# Reading an antibody interface with a BMC domain, one mutation at a time

The starting design was an antibody Fv, a pair of heavy and light variable domains, modelled against the strands and an adjoining helix of a bacterial BMC domain-containing protein.

Target sequence: MNEALGMVETYGAVGVVEASDAMVKAADVRLVGKVNVGAGIVTTFVRGDVAAVKAATDAGAAAAQRVGELRSVHVIPRPASEIEKILP

Starting design: VH: QVQLVQSGAEVKKPGSSVKVSCKASGGTLSLYAVHWVRQAPGQGLEWMGGIDPITGTTDYNQRFKGRVTITADESTSTAYMELSSLRSEDTAVYYCARGGEGYELGSVMLYWGQGTLVTVSS VL: DIVMTQTPLSLSVTPGQPASISCRSSQSLLDSDGDTYLHWYLQKPGQSPQLLIYFVSNRASGVPDRFSGSGSGTDFTLKISRVEAEDVGVYYCMQNVQFPFTFGQGTKLEIK

Modelled complex:
């Protein structure tokens, strides 16, 4: 069974650090990677069961938003196997 | 390996629109930024915009004044760029490009399509 | 927009000799994350562009070690220690520290 995948996309390094920290503190998830798409836009990824990932991404989004850095939030409950190519 | 295959050359009249497709094979577009870059004859490269195919989030070069629309279809691993209100100066080769795997390479245009010539003439 | 200015715009080099291309930006390309968002692309005749150097000095996979990049802030250099026939094409610097992403004008490298 594939774990759920959670994503928080931020403007700038401060937002990604704040979001990543909040996500791992809020639920039983693990950080599995981050992606840089330029212009200071970074996405951080977590995995775990669906409920944990949703709770983590909610916390991560709130953390990023407090510093004004949130761009997007997304949860994929059953990610396709090809997504593993961009994660560790 | 990942290949980006673009739709064929087009000849268009001023004022019309063109929609160029970019399909990934041997890989996927999911979770990778897809960019569109054009090159007028004998000229340099110009970034037009990009999209995250999963979230649909787009960023555009404002030089195009809203004439560019970039979309993606995750199920077919295809991205599209539509340029409206075409002018003769829009004659160019249009490239799609995808980010690489991992943190640093994700921000650079690593895989490139073969280019699509769009000719705008009356 | 960040303006990227390359010099020279054209370069004719005897095989085996070094080449150097300058790229200057109108604003710093250093981001708050500590990285400098300056990249180099090569477009060989009749081909799509290909990534050559990323983040100032990192060679892309398959790029020979005769290519090197350096610089900081607003001043950057691409060097080829010994030019070979396969190096002909147009070299572009590019920034993606902010939107819109912008390229230099290109430097055409030829063999004489």

All structures and binding effects described here were computed, and none was measured. Numbering is sequential along each chain, with no antibody numbering scheme. Binder residues are marked heavy or light, and unmarked residues belong to the target.

In the starting model, heavy L31 in CDR-H1 lay on a hydrophobic patch formed by M7, F45, I83 and I86. In CDR-H2, heavy D52 sat near E9, heavy I54 met H74 and I76, and heavy D59 formed a salt bridge with R71. CDR-H3 followed the strand from K34 to V37 through heavy Y103 and heavy S107, while the light chain covered N36, G38, A39 and I41.

Each round tested a mutation on the template, meaning the best design so far.

## 1. Light V97→T

Predicted binding of the target remained comparable after light V97→T. The valine in CDR-L3 only grazed A39 and G40, as did the similarly shaped threonine. With so little contact, trading a methyl for a hydroxyl probably mattered little. The template kept valine.

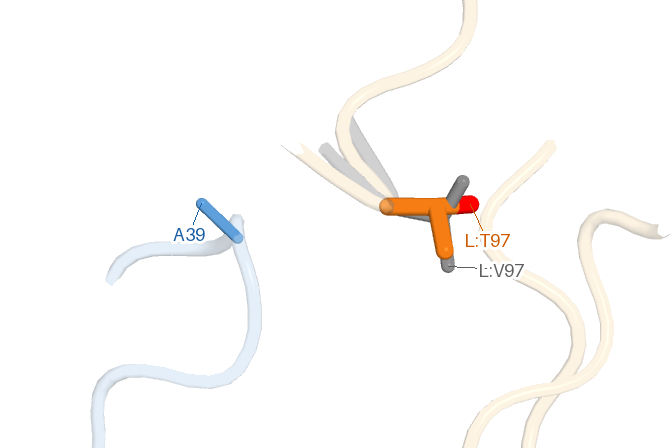
Light V97→T beside target A39, with the old side chain in gray, the new one in orange and the target in blue. Each close-up shows one of several predicted models, with close polar atoms joined by dashes; the description keeps to bonds found in a majority of the models.

## 2. Light F99→V

With light F99→V, binding was expected to decrease relative to the template. The phenylalanine in CDR-L3 had rested against A39 and I41, whereas the valine could not be placed reliably. A short, branched side chain may have been unable to cover that surface, though the uncertain structure left this unconfirmed. The mutation was dropped.

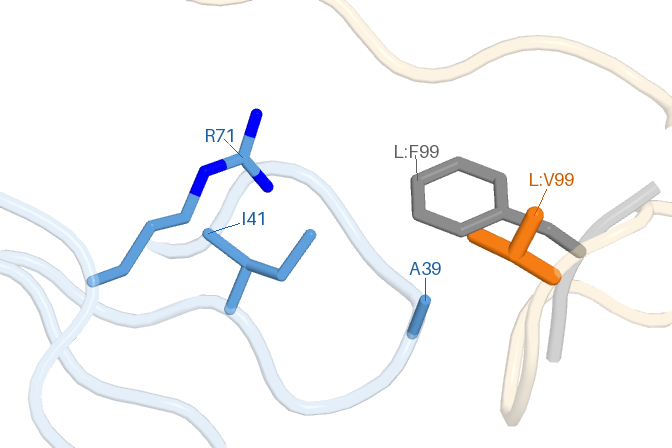
Light F99→V with target A39, I41 and R71.

## 3. Light F101→Y

Light F101→Y did essentially nothing to predicted binding. The ring's contact shifted from G38 to A39, while heavy L31 lost F45 and heavy A33 lost V37. The site appeared to tolerate either aromatic residue, and the template was unchanged.

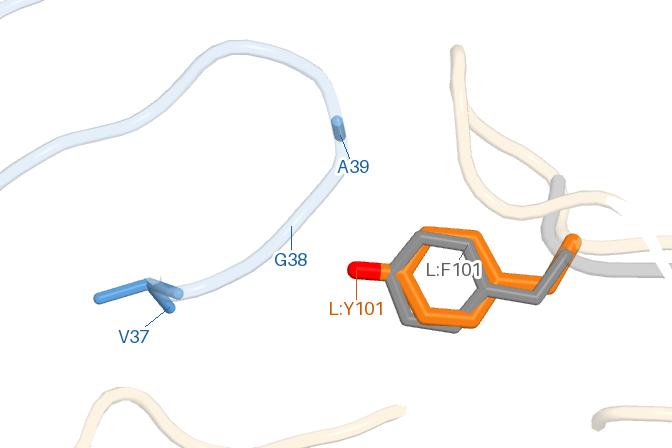
Light F101→Y with target V37, G38 and A39.

## 4. Heavy T28→V

Modelled binding stayed about the same after heavy T28→V. The threonine in CDR-H1 had no consistent partner, but valine leaned against E82. Nearby, heavy L31 exchanged F45 and I86 for E82, and heavy I54 picked up F45 and I86. This looked mostly like a redistribution of packing, and threonine was retained.

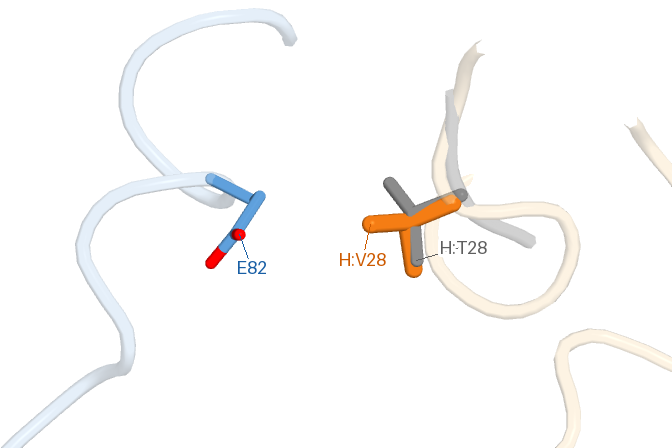
Heavy T28→V with target E82.

## 5. Heavy D59→E

With heavy D59→E, binding was expected to stay level with the template. Both acids formed a salt bridge with R71. The longer glutamate also lay against that arginine, while light Y37 lost its packing against N36. Either length seemed sufficient for the charge pair, so aspartate stayed.

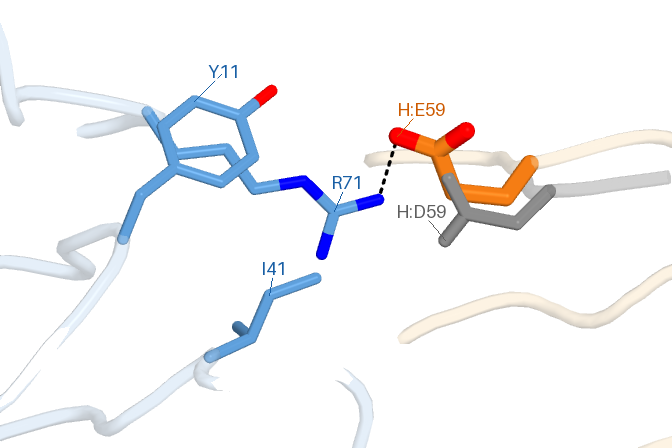
Heavy D59→E with target Y11, I41 and R71.

## 6. Heavy Y103→L

The predicted effect of heavy Y103→L was to reduce binding. The tyrosine in CDR-H3 had spread across K34, V35, N36 and V42, but the model gave no dependable placement for leucine. A broad, flat ring plausibly suited this strand surface better than a smaller, branched group. The template kept tyrosine.

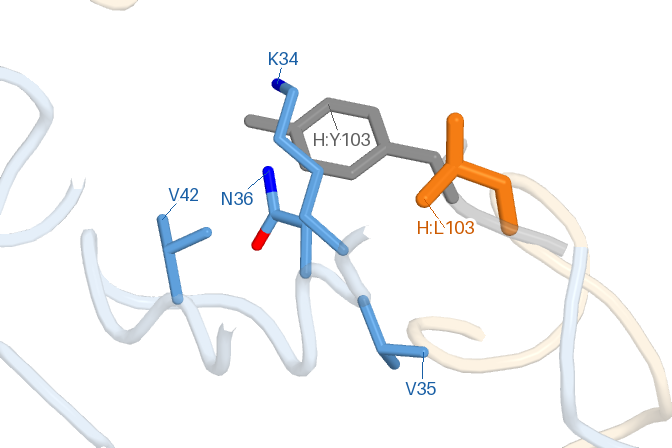
Heavy Y103→L with target K34, V35, N36 and V42.

## 7. Light F99→Y

Computed binding remained comparable after light F99→Y. Tyrosine preserved the contacts with A39 and I41. Elsewhere, heavy L31 traded F45 for E82, and heavy A33 lost V37. Taken with round 2, this suggested that the position favored an aromatic ring, with or without a hydroxyl. Phenylalanine remained in place.

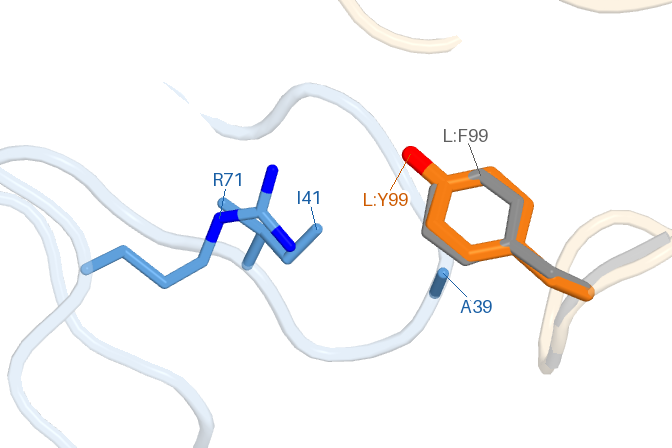
Light F99→Y with target A39, I41 and R71.

## 8. Heavy D52→W

With heavy D52→W, binding was expected to increase relative to the template. The aspartate had held a negative charge close to the similarly charged E9. Tryptophan instead settled against V35 and V37, although heavy L31 lost contact with F45.

Relief of repulsion and new hydrophobic packing could both have helped, and this one substitution could not separate them. The variant became the template.

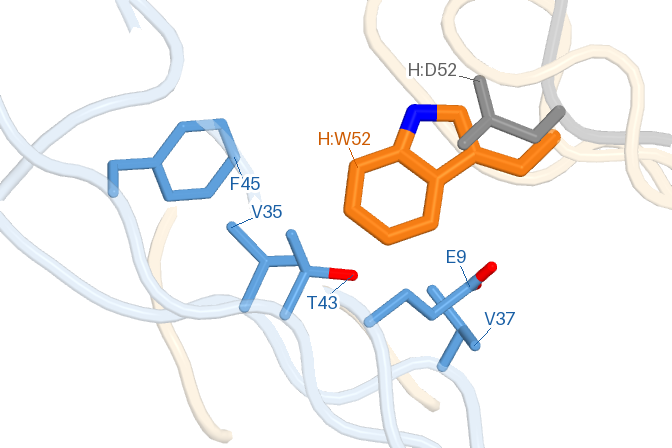
Heavy D52→W with target E9, V35, V37, T43 and F45.

## 9. Heavy T57→E

Heavy T57→E made essentially no difference to predicted binding. In the new template, this CDR-H2 threonine hydrogen-bonded to E9 and touched R71. Glutamate contacted R71 and S72 and formed a salt bridge with the arginine, but gave up the bond to E9. The gain and loss may have cancelled, and the mutation was not kept.

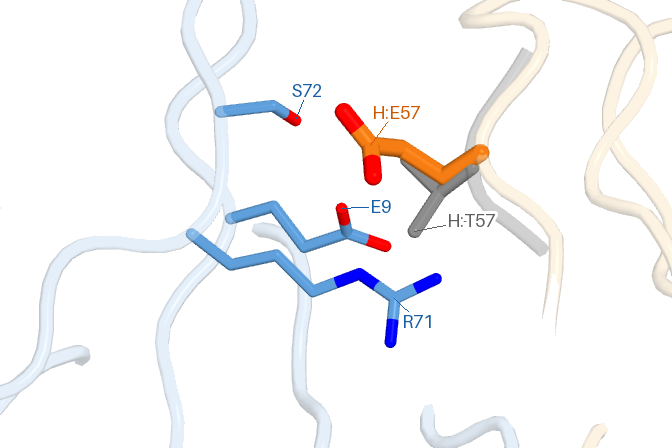
Heavy T57→E with target E9, R71 and S72.

## 10. Heavy L31→I

Modelled binding was little changed after heavy L31→I. Leucine had touched E82, I83 and I86. Isoleucine held on to I83 and I86, while heavy I54 lost I76. Either isomer apparently served the hydrophobic side of this helix, and leucine stayed.

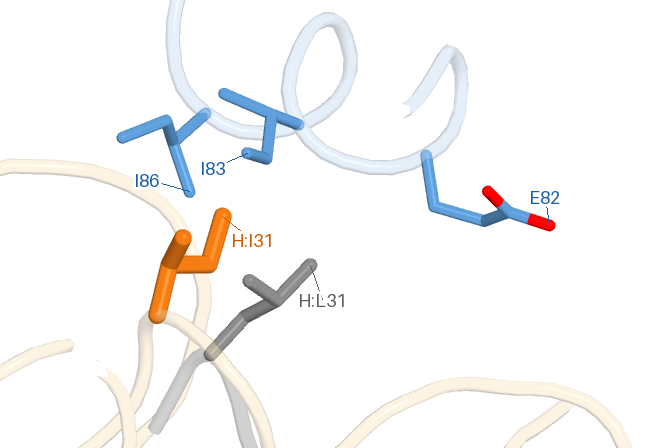
Heavy L31→I with target E82, I83 and I86.

## 11. Heavy S107→G

With heavy S107→G, binding was expected to match that of the template. Glycine gave up the serine's packing against N36 and V37, and light F101 lost A39. The main-chain hydrogen bond with N36 survived, however. Such a bond needs no side chain, which may explain the tolerance. Serine was retained.

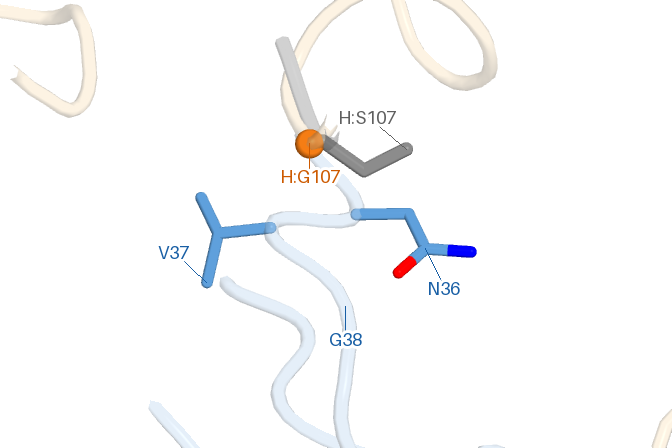
Heavy S107→G with target N36, V37 and G38.

## 12. Heavy E101→F

The computed effect of heavy E101→F was to improve binding. The glutamate in CDR-H3 had merely brushed K85, whereas phenylalanine reached V35, F45 and I86. Heavy L31 also gained F45 and L87, and heavy T58 made a backbone hydrogen bond to R71. In exchange, heavy T57 lost its packing against R71, as did heavy Y103 against V35.

The likeliest explanation was that a nonpolar ring filled hydrophobic space that the charged side chain had left unused. The mutation joined heavy W52 in the template.

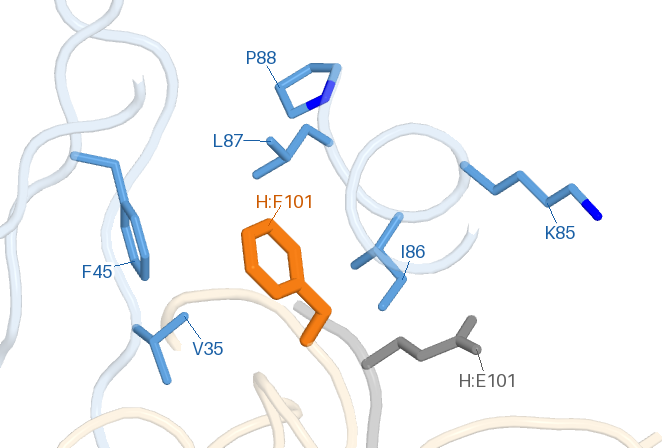
Heavy E101→F with target V35, F45, K85, I86, L87 and P88.

## 13. Heavy A33→Y

Predicted binding improved after heavy A33→Y. Both residues contacted V37 from CDR-H1, so the change in partners lay elsewhere. Heavy L31 gained L5, and heavy S107 replaced its packing against N36 with further hydrogen bonds to that residue. Heavy Y103 lost its packing against K34 and a backbone hydrogen bond to N36.

The larger ring may have covered V37 more fully or adjusted the neighboring loops, but the contacts did not settle the cause. The mutation was carried forward.

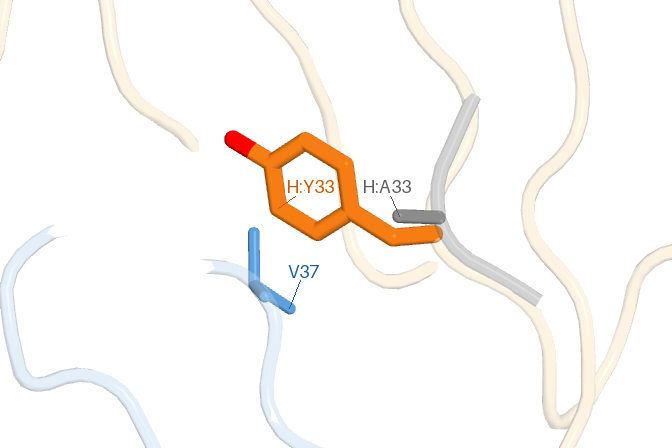
Heavy A33→Y with target V37.

## 14. Heavy G106→P

With heavy G106→P, binding was expected to fall sharply relative to the template. Glycine had skimmed V35, N36 and V37, and proline skimmed only N36. Heavy Y103 lost its main-chain hydrogen bond with K34 and its packing against N36 and V42. New contacts from heavy Y103 to G33 and from heavy S107 to N36 evidently did not compensate.

Proline restricts the backbone where glycine allows unusual angles, so it probably distorted the fit of CDR-H3 along the strand. The template kept glycine.

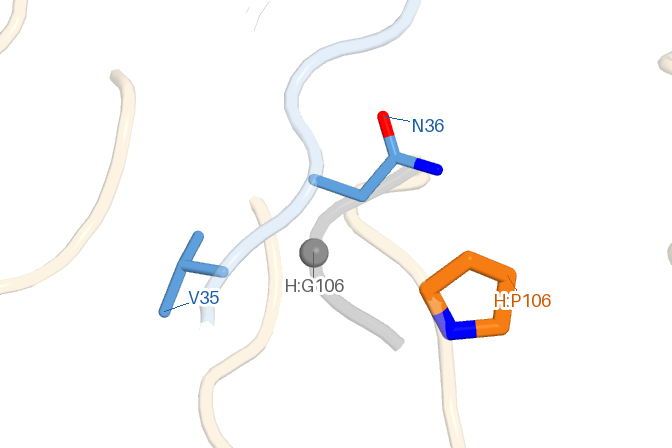
Heavy G106→P with target V35 and N36.

## 15. Light Y37→R

The modelled effect of light Y37→R was to reduce binding. The tyrosine in CDR-L1 had hydrogen-bonded to N36 and rested against N36 and G38. Arginine kept only the packing against N36. Heavy S107 also lost a hydrogen bond to N36 and heavy L31 lost L5, although heavy Y103 gained a bond to N36 and light N96 reached G38.

A flexible, charged side chain seemed a poor substitute for a ring holding its hydroxyl in position. The mutation was dropped.

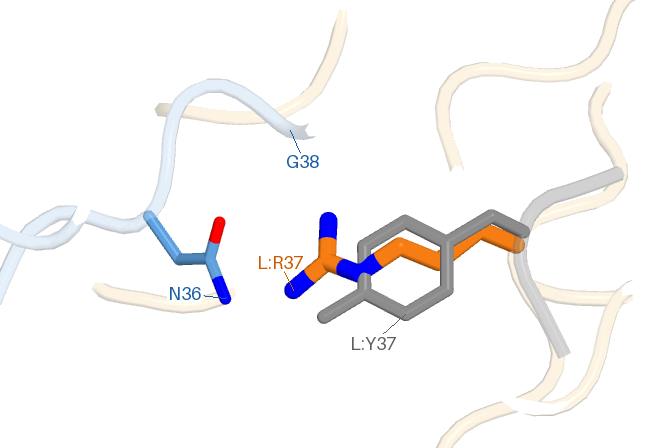
Light Y37→R with target N36 and G38.

## The resulting design

The best design carried heavy D52→W + heavy E101→F + heavy A33→Y. It was predicted to bind far better than the start, and its interface was modelled with confidence.

Final design: VH: QVQLVQSGAEVKKPGSSVKVSCKASGGTLSLYYVHWVRQAPGQGLEWMGGIWPITGTTDYNQRFKGRVTITADESTSTAYMELSSLRSEDTAVYYCARGGFGYELGSVMLYWGQGTLVTVSS VL: DIVMTQTPLSLSVTPGQPASISCRSSQSLLDSDGDTYLHWYLQKPGQSPQLLIYFVSNRASGVPDRFSGSGSGTDFTLKISRVEAEDVGVYYCMQNVQFPFTFGQGTKLEIK

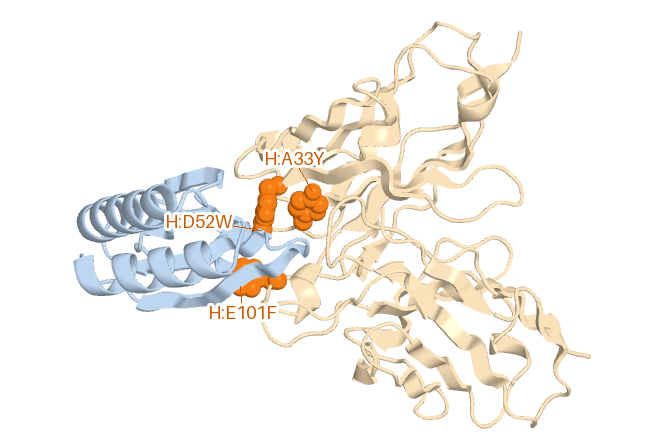
The whole final complex, with the target in pale blue, the binder in pale orange and the side chains that differ from the start as orange spheres.

## What this target wants from a binder

The predictions favored large aromatic side chains over the hydrophobic surface around V35, V37, F45 and I86. Heavy W52, heavy F101 and heavy Y33 supplied them, alongside an aliphatic residue at heavy 31, where leucine and isoleucine fared alike.

Along the stretch from K34 to V42, they favored tyrosine at heavy 103 and light 37, phenylalanine or tyrosine at light 99 and light 101, and glycine over proline at heavy 106. Heavy Y103, heavy S107 and light N96 held this stretch through main-chain hydrogen bonds. At heavy 59, either acid could pair with R71, while another salt bridge from heavy 57 brought no predicted gain.

The predictions argued against shrinking the rings at heavy 103 or light 99 to branched aliphatic groups, placing arginine at light 37, or leaving acids at heavy 52, near E9, and at heavy 101, beside the hydrophobic patch. Proline at heavy 106 carried the largest predicted penalty, even though that position made little direct contact with the target.